# Mutating a minibinder against an AraC/XylS-type domain

The target was an AraC/XylS-type helix-turn-helix domain-containing protein from an uncultured Woeseiaceae bacterium. The site lay toward its C-terminus, where helices and a short loop present both hydrophobic and charged side chains.

Target sequence: MKHGGDFIDSLNRVLGQSYTTSTLSVSQMAARMRISERQLQRRVKALTGLSPKQYLRRYRLEQSLVYLRDGVPVGEVAKAAGFSSHAYFTSCFKAEFGATPSRFQQGCR

Starting binder, 78 residues: MTREERRRKAARVRKEASRLADERGYSPELRSIMEDGLRSYADNPAEAMEEFARSAMRPADPREARSFVGLVFNLLAQ

Here is the predicted structure of the unmutated complex.
Amino acid sequence: MKHGGDFIDSLNRVLGQSYTTSTLSVSQMAARMRISERQLQRRVKALTGLSPKQYLRRYRLEQSLVYLRDGVPVGEVAKAAGFSSHAYFTSCFKAEFGATPSRFQQGCR
Amino acid sequence: MTREERRRKAARVRKEASRLADERGYSPELRSIMEDGLRSYADNPAEAMEEFARSAMRPADPREARSFVGLVFNLLAQ
């Protein structure tokens, strides 16, 4: 079994290939990692304090920073980052960072 | 916005954010993150903004970090 750093590196590689698919499921994540869904949930929680679903959401939010930094129009970022809707993306972004995606992008200029 | 304009804005934001941080009791760790990021903001605003956002993702005190990062973002956006 891989140590914690190697596991997270593998998970990030899997997510890097698939996070933009808004319907990506925890069972699909586990299958790509070649472990059971129970093992995925246990390992991700132990290493990060998050469920796999929460981890994926934060992964998408982190990727959205790159899109916003690079000047992608705010209205396009949700789909690019794999969120199912712009409203949900904006809500998650505000909850995570305390400000809207637009405010963040404005500061990058 | 020119590098010099960003420098002046960063200085104003630093002063206002420091005042509010004293009032709200933000940790020395968060204040240090603010100081480091605002120091580099004029030269590289996108990188500084990204570093601020990533600091809010670390979970030592997520509510405090989110409050602080949001404050800085909103001040810089003005």

The binder met this surface mainly through its third and fourth helices. Every structure and outcome here was computed, and no affinity was measured. Each variant mutated the working design, the best binder up to that point, and was compared with it.

## R6A/M57F

Against the starting design, R6A/M57F was predicted to give a poorer binder. Phe57, on helix 3, packed against target Arg58, Glu62, Glu96 and Phe97 as methionine had, but the backbone hydrogen bond to Arg58 disappeared. Binder Arg6 had only grazed the target. Neither mutation was kept, and their effects could not be separated.

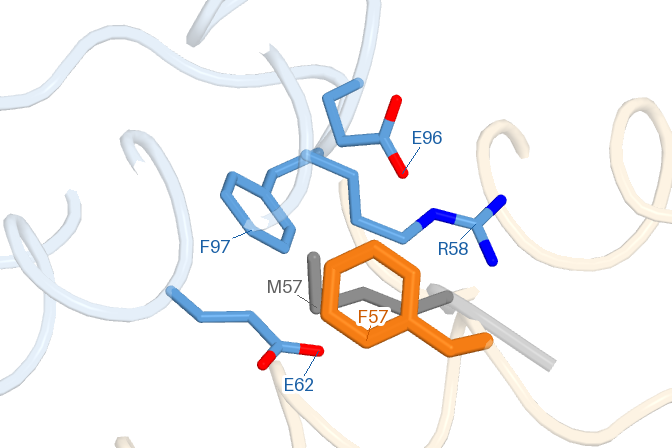
M57F beside target Arg58, Glu62, Glu96 and Phe97, with the old side chain gray, the new one orange and the target's residues blue. Dashes in these pictures mark polar contacts in a single prediction; the description keeps to bonds found in a majority of the models.

## M49N/N74D

The model returned greatly impaired binding for M49N/N74D, with no reliable bound arrangement. Binder Met49 had rested on target Phe104, Gly107 and Cys108, while Asn74 only brushed the surface near target Arg103. Asparagine may have suited the largely nonpolar patch poorly.

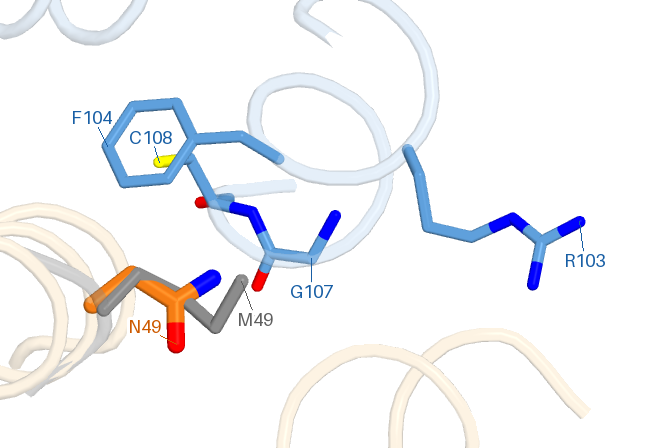
M49N near target Arg103, Phe104, Gly107 and Cys108.

## A53V

For predicted binding, A53V was beneficial, and it entered the working design. Binder Ala53, on helix 3, had touched target Leu65 and Phe97. Valine reached Phe104 as well, suggesting that its extra methyl groups filled this hydrophobic patch better, although binder Met49 loosened its contacts.

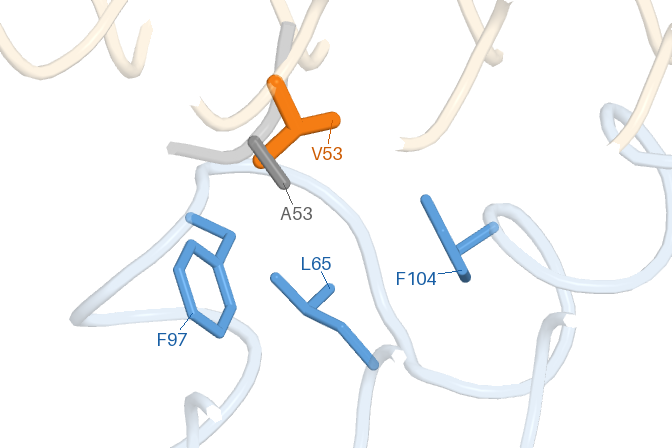
A53V with target Leu65, Phe97 and Phe104.

## E47G

E47G was predicted to leave binding essentially unchanged and was not kept. Binder Glu47 had made only glancing contact with target Arg69, so there was probably little to lose.

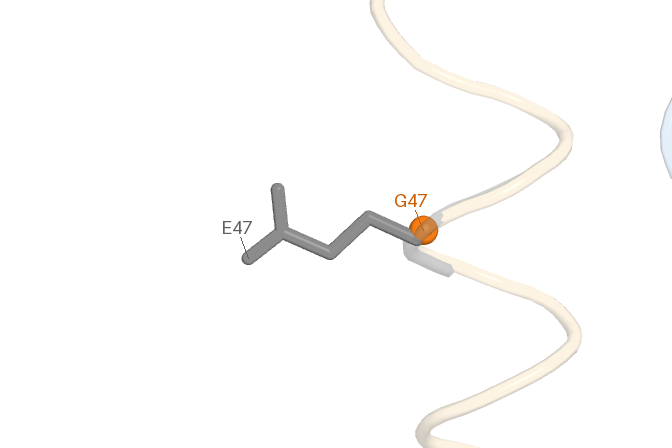
E47G, with no target residue close enough to be drawn.

## P45L/E47D/E50M

Modelled binding fell sharply with P45L/E47D/E50M, and no dependable complex emerged. The mutations removed binder Pro45, which had packed against target Cys108 and Arg109, shortened Glu47, and gave up Glu50's salt bridge to target Arg69. No single one could be blamed.

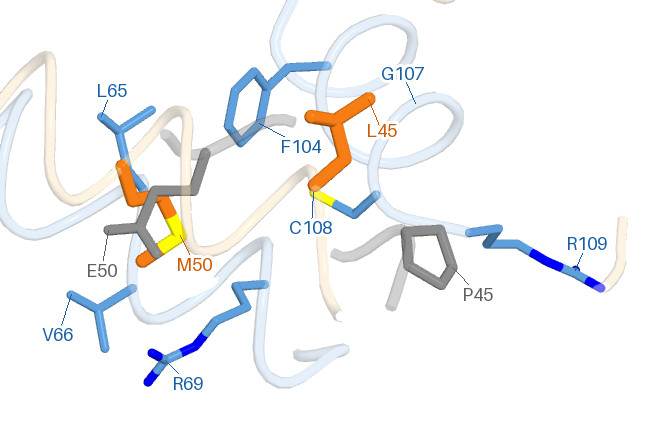
E50M and P45L near target Leu65, Val66, Arg69, Cys108 and Arg109.

## M49F/D61E

M49F/D61E was very harmful to predicted binding, leaving the binder's placement uncertain. Binder Asp61 sat in a loop without lasting target contact. That made crowding by Phe49, near target Phe104, Gly107 and Cys108, the likelier explanation.

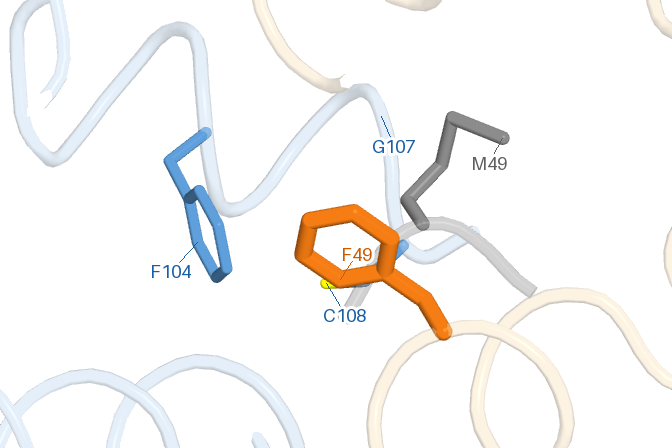
M49F beside target Phe104, Gly107 and Cys108.

## M1I/L76A

M1I/L76A was predicted to make a much poorer binder. The binder's first residue only skimmed target Arg109 either way. On helix 4, Leu76 had covered target Gly107, which alanine hardly reached, and binder Phe73 lost its packing on target Arg103. Glycine has no side chain, so covering it probably takes a long one from the binder.

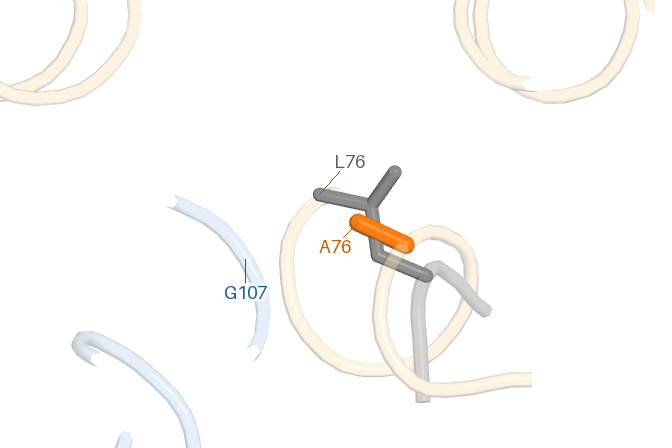
L76A opposite target Gly107.

## R54Y/R66E/N74L

The prediction for R54Y/R66E/N74L was severely impaired binding, without a trustworthy pose. All three original residues had made hydrogen bonds: binder Arg54 to the backbone of target Glu62, Arg66 to the backbone of target Ala95 and Glu96, and Asn74 to target Arg103. Glu66 would also have brought negative charge near target Glu96.

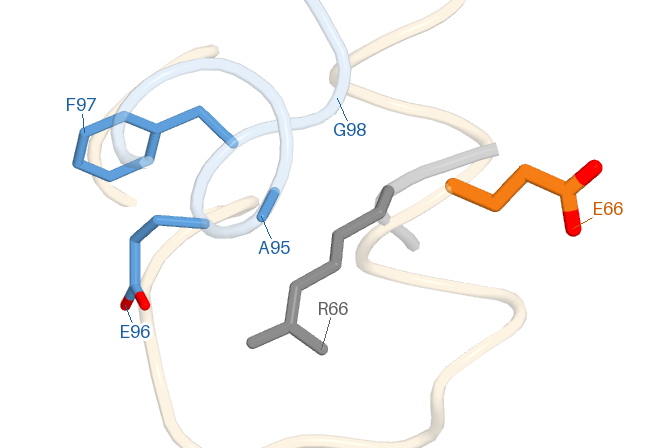
R66E near target Ala95, Glu96, Phe97 and Gly98, with the variant laid onto the earlier design's pose.

## R66Y

On its own, R66Y did great harm to predicted binding. Tyrosine kept the packing against target Ala95, Glu96 and Gly98 but lost both hydrogen bonds to the backbone. Arginine can donate to several carbonyls where a helix ends, and bulk alone apparently could not replace that.

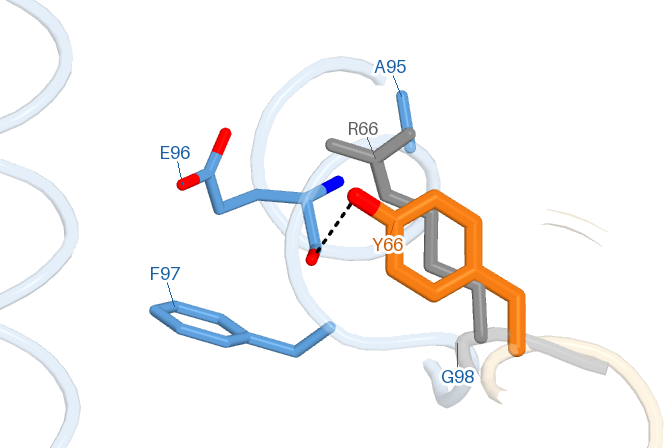
R66Y against target Ala95, Glu96, Phe97 and Gly98.

## R54Y/F73Q/N74D

R54Y/F73Q/N74D was expected to bind far more weakly, and the model found no convincing complex. Binder Phe73 had spread across target Ala99, Arg103, Phe104 and Gly107, a surface that polar glutamine would probably cover poorly. Losing binder Arg54 beside target Glu62 may also have mattered.

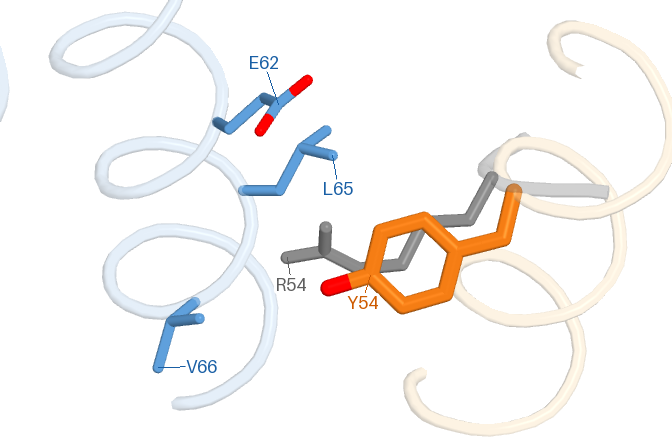
R54Y near target Glu62, Leu65 and Val66, with the variant laid onto the earlier design's pose.

## V53A/V69T

V53A/V69T impaired modelled binding. Ala53 still touched target Leu65, Phe97 and Phe104, though with less bulk, and Thr69 on helix 4 grazed Phe97 as valine had. Elsewhere, binder Tyr41 and Arg54 lost hydrogen bonds to the backbone of target Arg109 and Glu62.

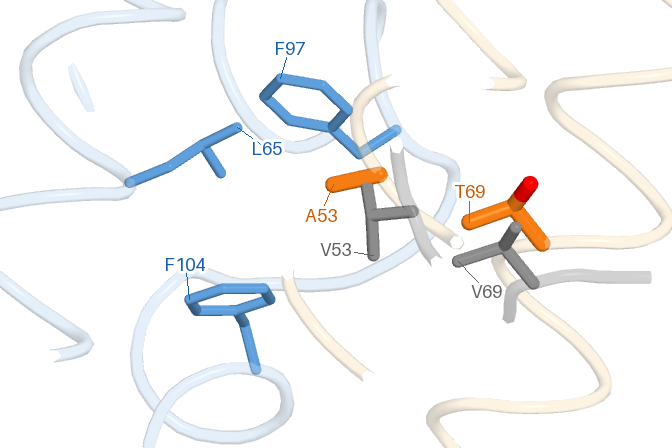
V53A and V69T with target Leu65, Phe97 and Phe104.

## V69T

V69T alone was very harmful in the prediction, more so than when paired with V53A, a difference the contacts did not explain. Threonine has valine's shape but swaps a methyl for a hydroxyl, which may be unwelcome beside target Phe97. Binder Arg66 also lost its hydrogen bond to target Glu96.

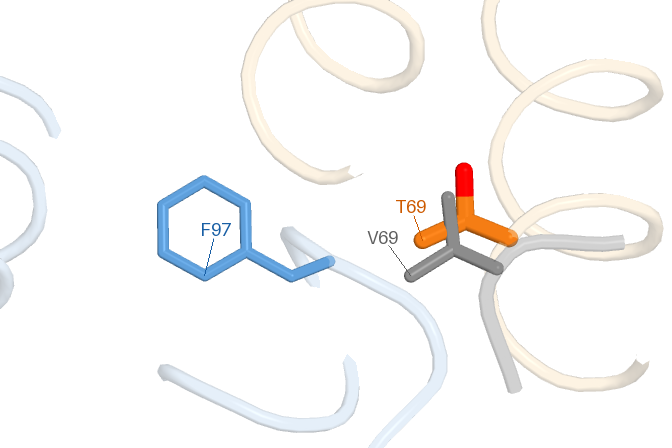
V69T beside target Phe97.

## M49I/M57R

M49I/M57R was predicted to weaken the binder greatly. Ile49 packed on target Phe104, Gly107 and Cys108, and Arg57 added salt bridges to target Glu62 and Glu96. However, Arg57 also lay close to the positive target Arg58, and binder Arg54 lost its hydrogen bond to Glu62. Repulsion may have offset the new charge pairs, though neither mutation was isolated.

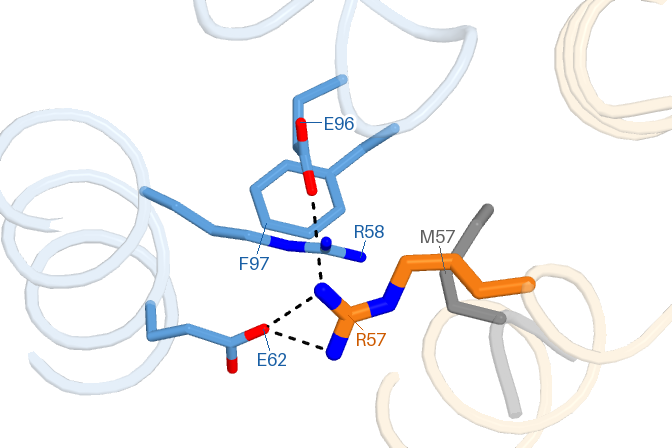
M57R among target Arg58, Glu62, Glu96 and Phe97.

## V69Y

For V69Y, the model gave much poorer binding. Tyrosine lost even valine's light touch on target Phe97, and binder Tyr41, Arg54 and Arg66 each lost a hydrogen bond to the target backbone. The ring may have been too large to fit without shifting the interface.

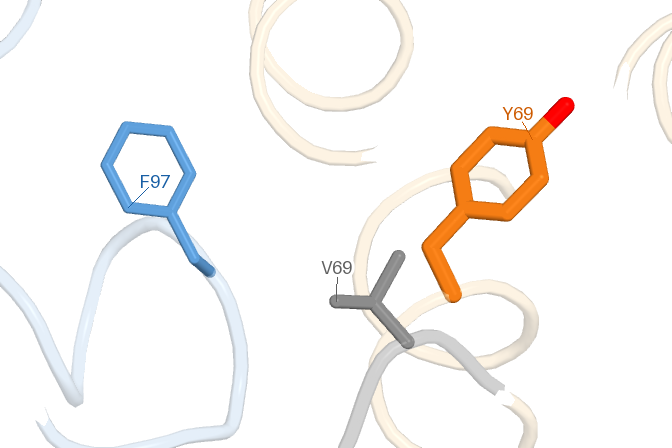
V69Y near target Phe97.

## A56V

A56V was harmful to predicted binding. Neither alanine nor valine at this helix 3 position held a target contact, and binder Val69 actually gained packing on target Phe97. The contacts offered no explanation, though valine is generally less comfortable in a helix.

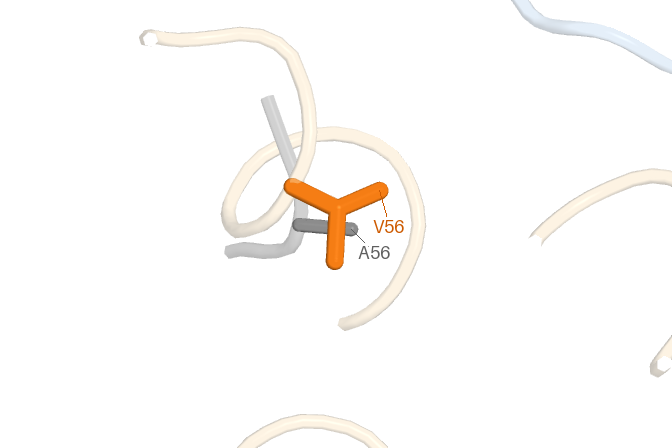
A56V, with no target residue near enough to be drawn.

## A77L

A77L left predicted binding about the same and was not adopted. At the end of helix 4, leucine kept alanine's contact with target Arg103 and added Gln106, but binder Leu76 lost its packing on target Gly107. The gain and loss may have cancelled.

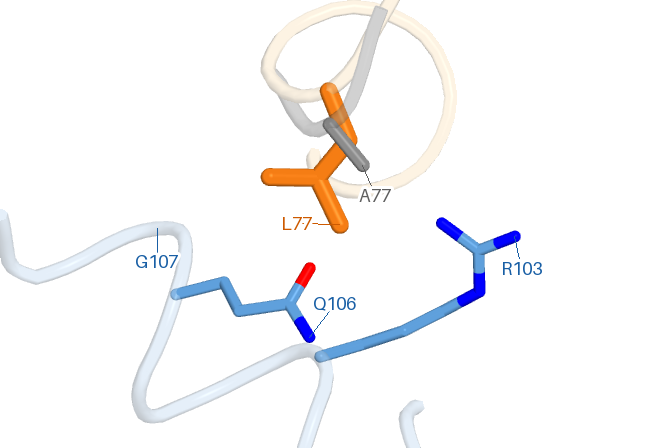
A77L with target Arg103, Gln106 and Gly107.

## M49S/E50L

Modelled binding improved with M49S/E50L, and both mutations joined the working design. Where binder Met49 had made only light contact, serine hydrogen-bonded to the backbone of target Gly107 and packed on Cys108. Leu50 gave up the salt bridge to target Arg69 but packed against it and Leu65, while binder Glu47 took over the charge pairing. The credit belonged to the pair.

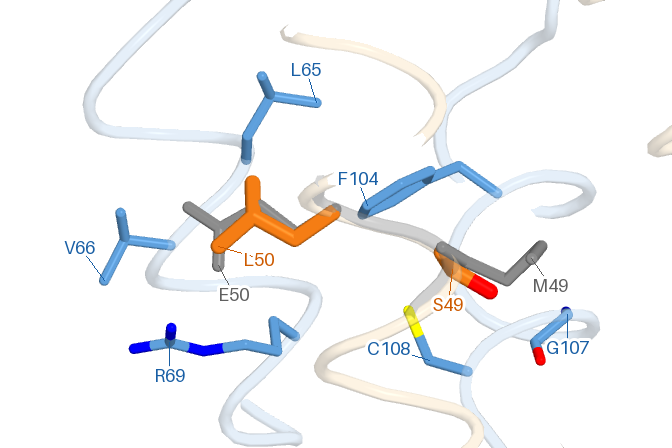
E50L and M49S near target Leu65, Arg69, Phe104, Gly107 and Cys108.

## S49N

S49N was very detrimental to predicted binding. Asparagine kept serine's hydrogen bond to target Gly107 and its contact with Cys108, but binder Tyr41 and Pro45 lost their packing on target Gly107 and Arg109. The larger amide may have displaced these neighbors, consistent with the earlier Asn49 variant.

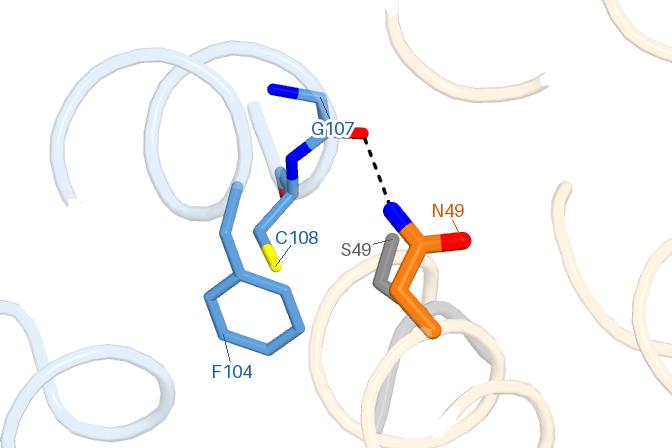
S49N beside target Phe104, Gly107 and Cys108.

## M57F/V69I/N74D

M57F/V69I/N74D was predicted to give a better binder and became the working design. Phe57 packed on target Phe97 as methionine had, and Ile69 firmed up valine's faint contact with the same ring. Asp74 turned a hydrogen bond with target Arg103 into a salt bridge. M57F and N74D had both appeared in poorer variants, so their companions or the background evidently mattered, and none of the three was tested alone.

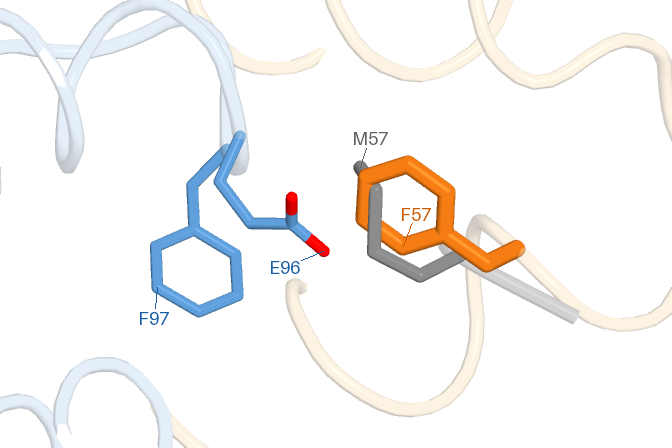
M57F beside target Glu96 and Phe97.

## The resulting design

The best design carried M49S/E50L/A53V/M57F/V69I/N74D. It was predicted to bind far better than the starting binder, with a confidently modelled interface.

Final sequence: MTREERRRKAARVRKEASRLADERGYSPELRSIMEDGLRSYADNPAEASLEFVRSAFRPADPREARSFIGLVFDLLAQ

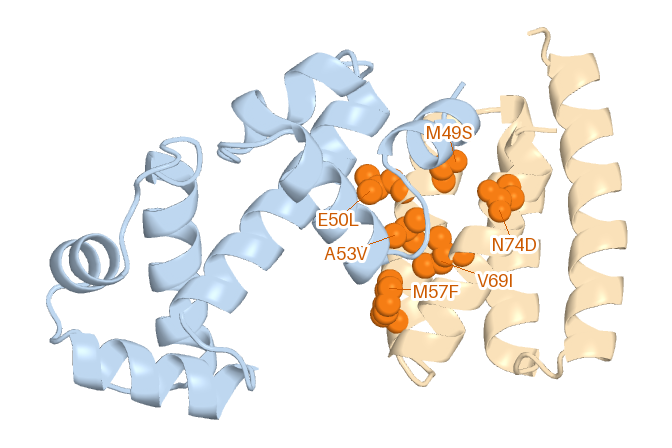
The whole final complex, with the target pale blue, the binder pale orange and the side chains that differ from the start as orange spheres.

## What this target wants from a binder

The predictions favored well-fitted hydrophobic side chains over target Leu65, Phe97 and Phe104. Valine at binder position 53 was the one gain isolated by a single mutation. Leu50, Phe57 and Ile69 surrounded it in the best design, while Phe73 and Leu76 extended the cover to target Gly107.

Around that core, the predictions favored precise polar contacts, above all binder Arg66 bonding to the backbone of target Ala95 and Glu96. Binder Tyr41 and a small Ser49 bonded to the backbone of target Gly107. Binder Glu47, Arg54 and Asp74 paired with target Arg69, Glu62 and Arg103, although their individual worth was not established.

The clearest things to avoid, by these predictions, were tyrosine at binder position 66, threonine or tyrosine at 69, asparagine at 49 and valine at 56. Evidence against Phe49, Tyr54, Arg57, Gln73 and Ala76 in the binder came only from combined mutations. Extra bulk at position 77 brought no predicted gain.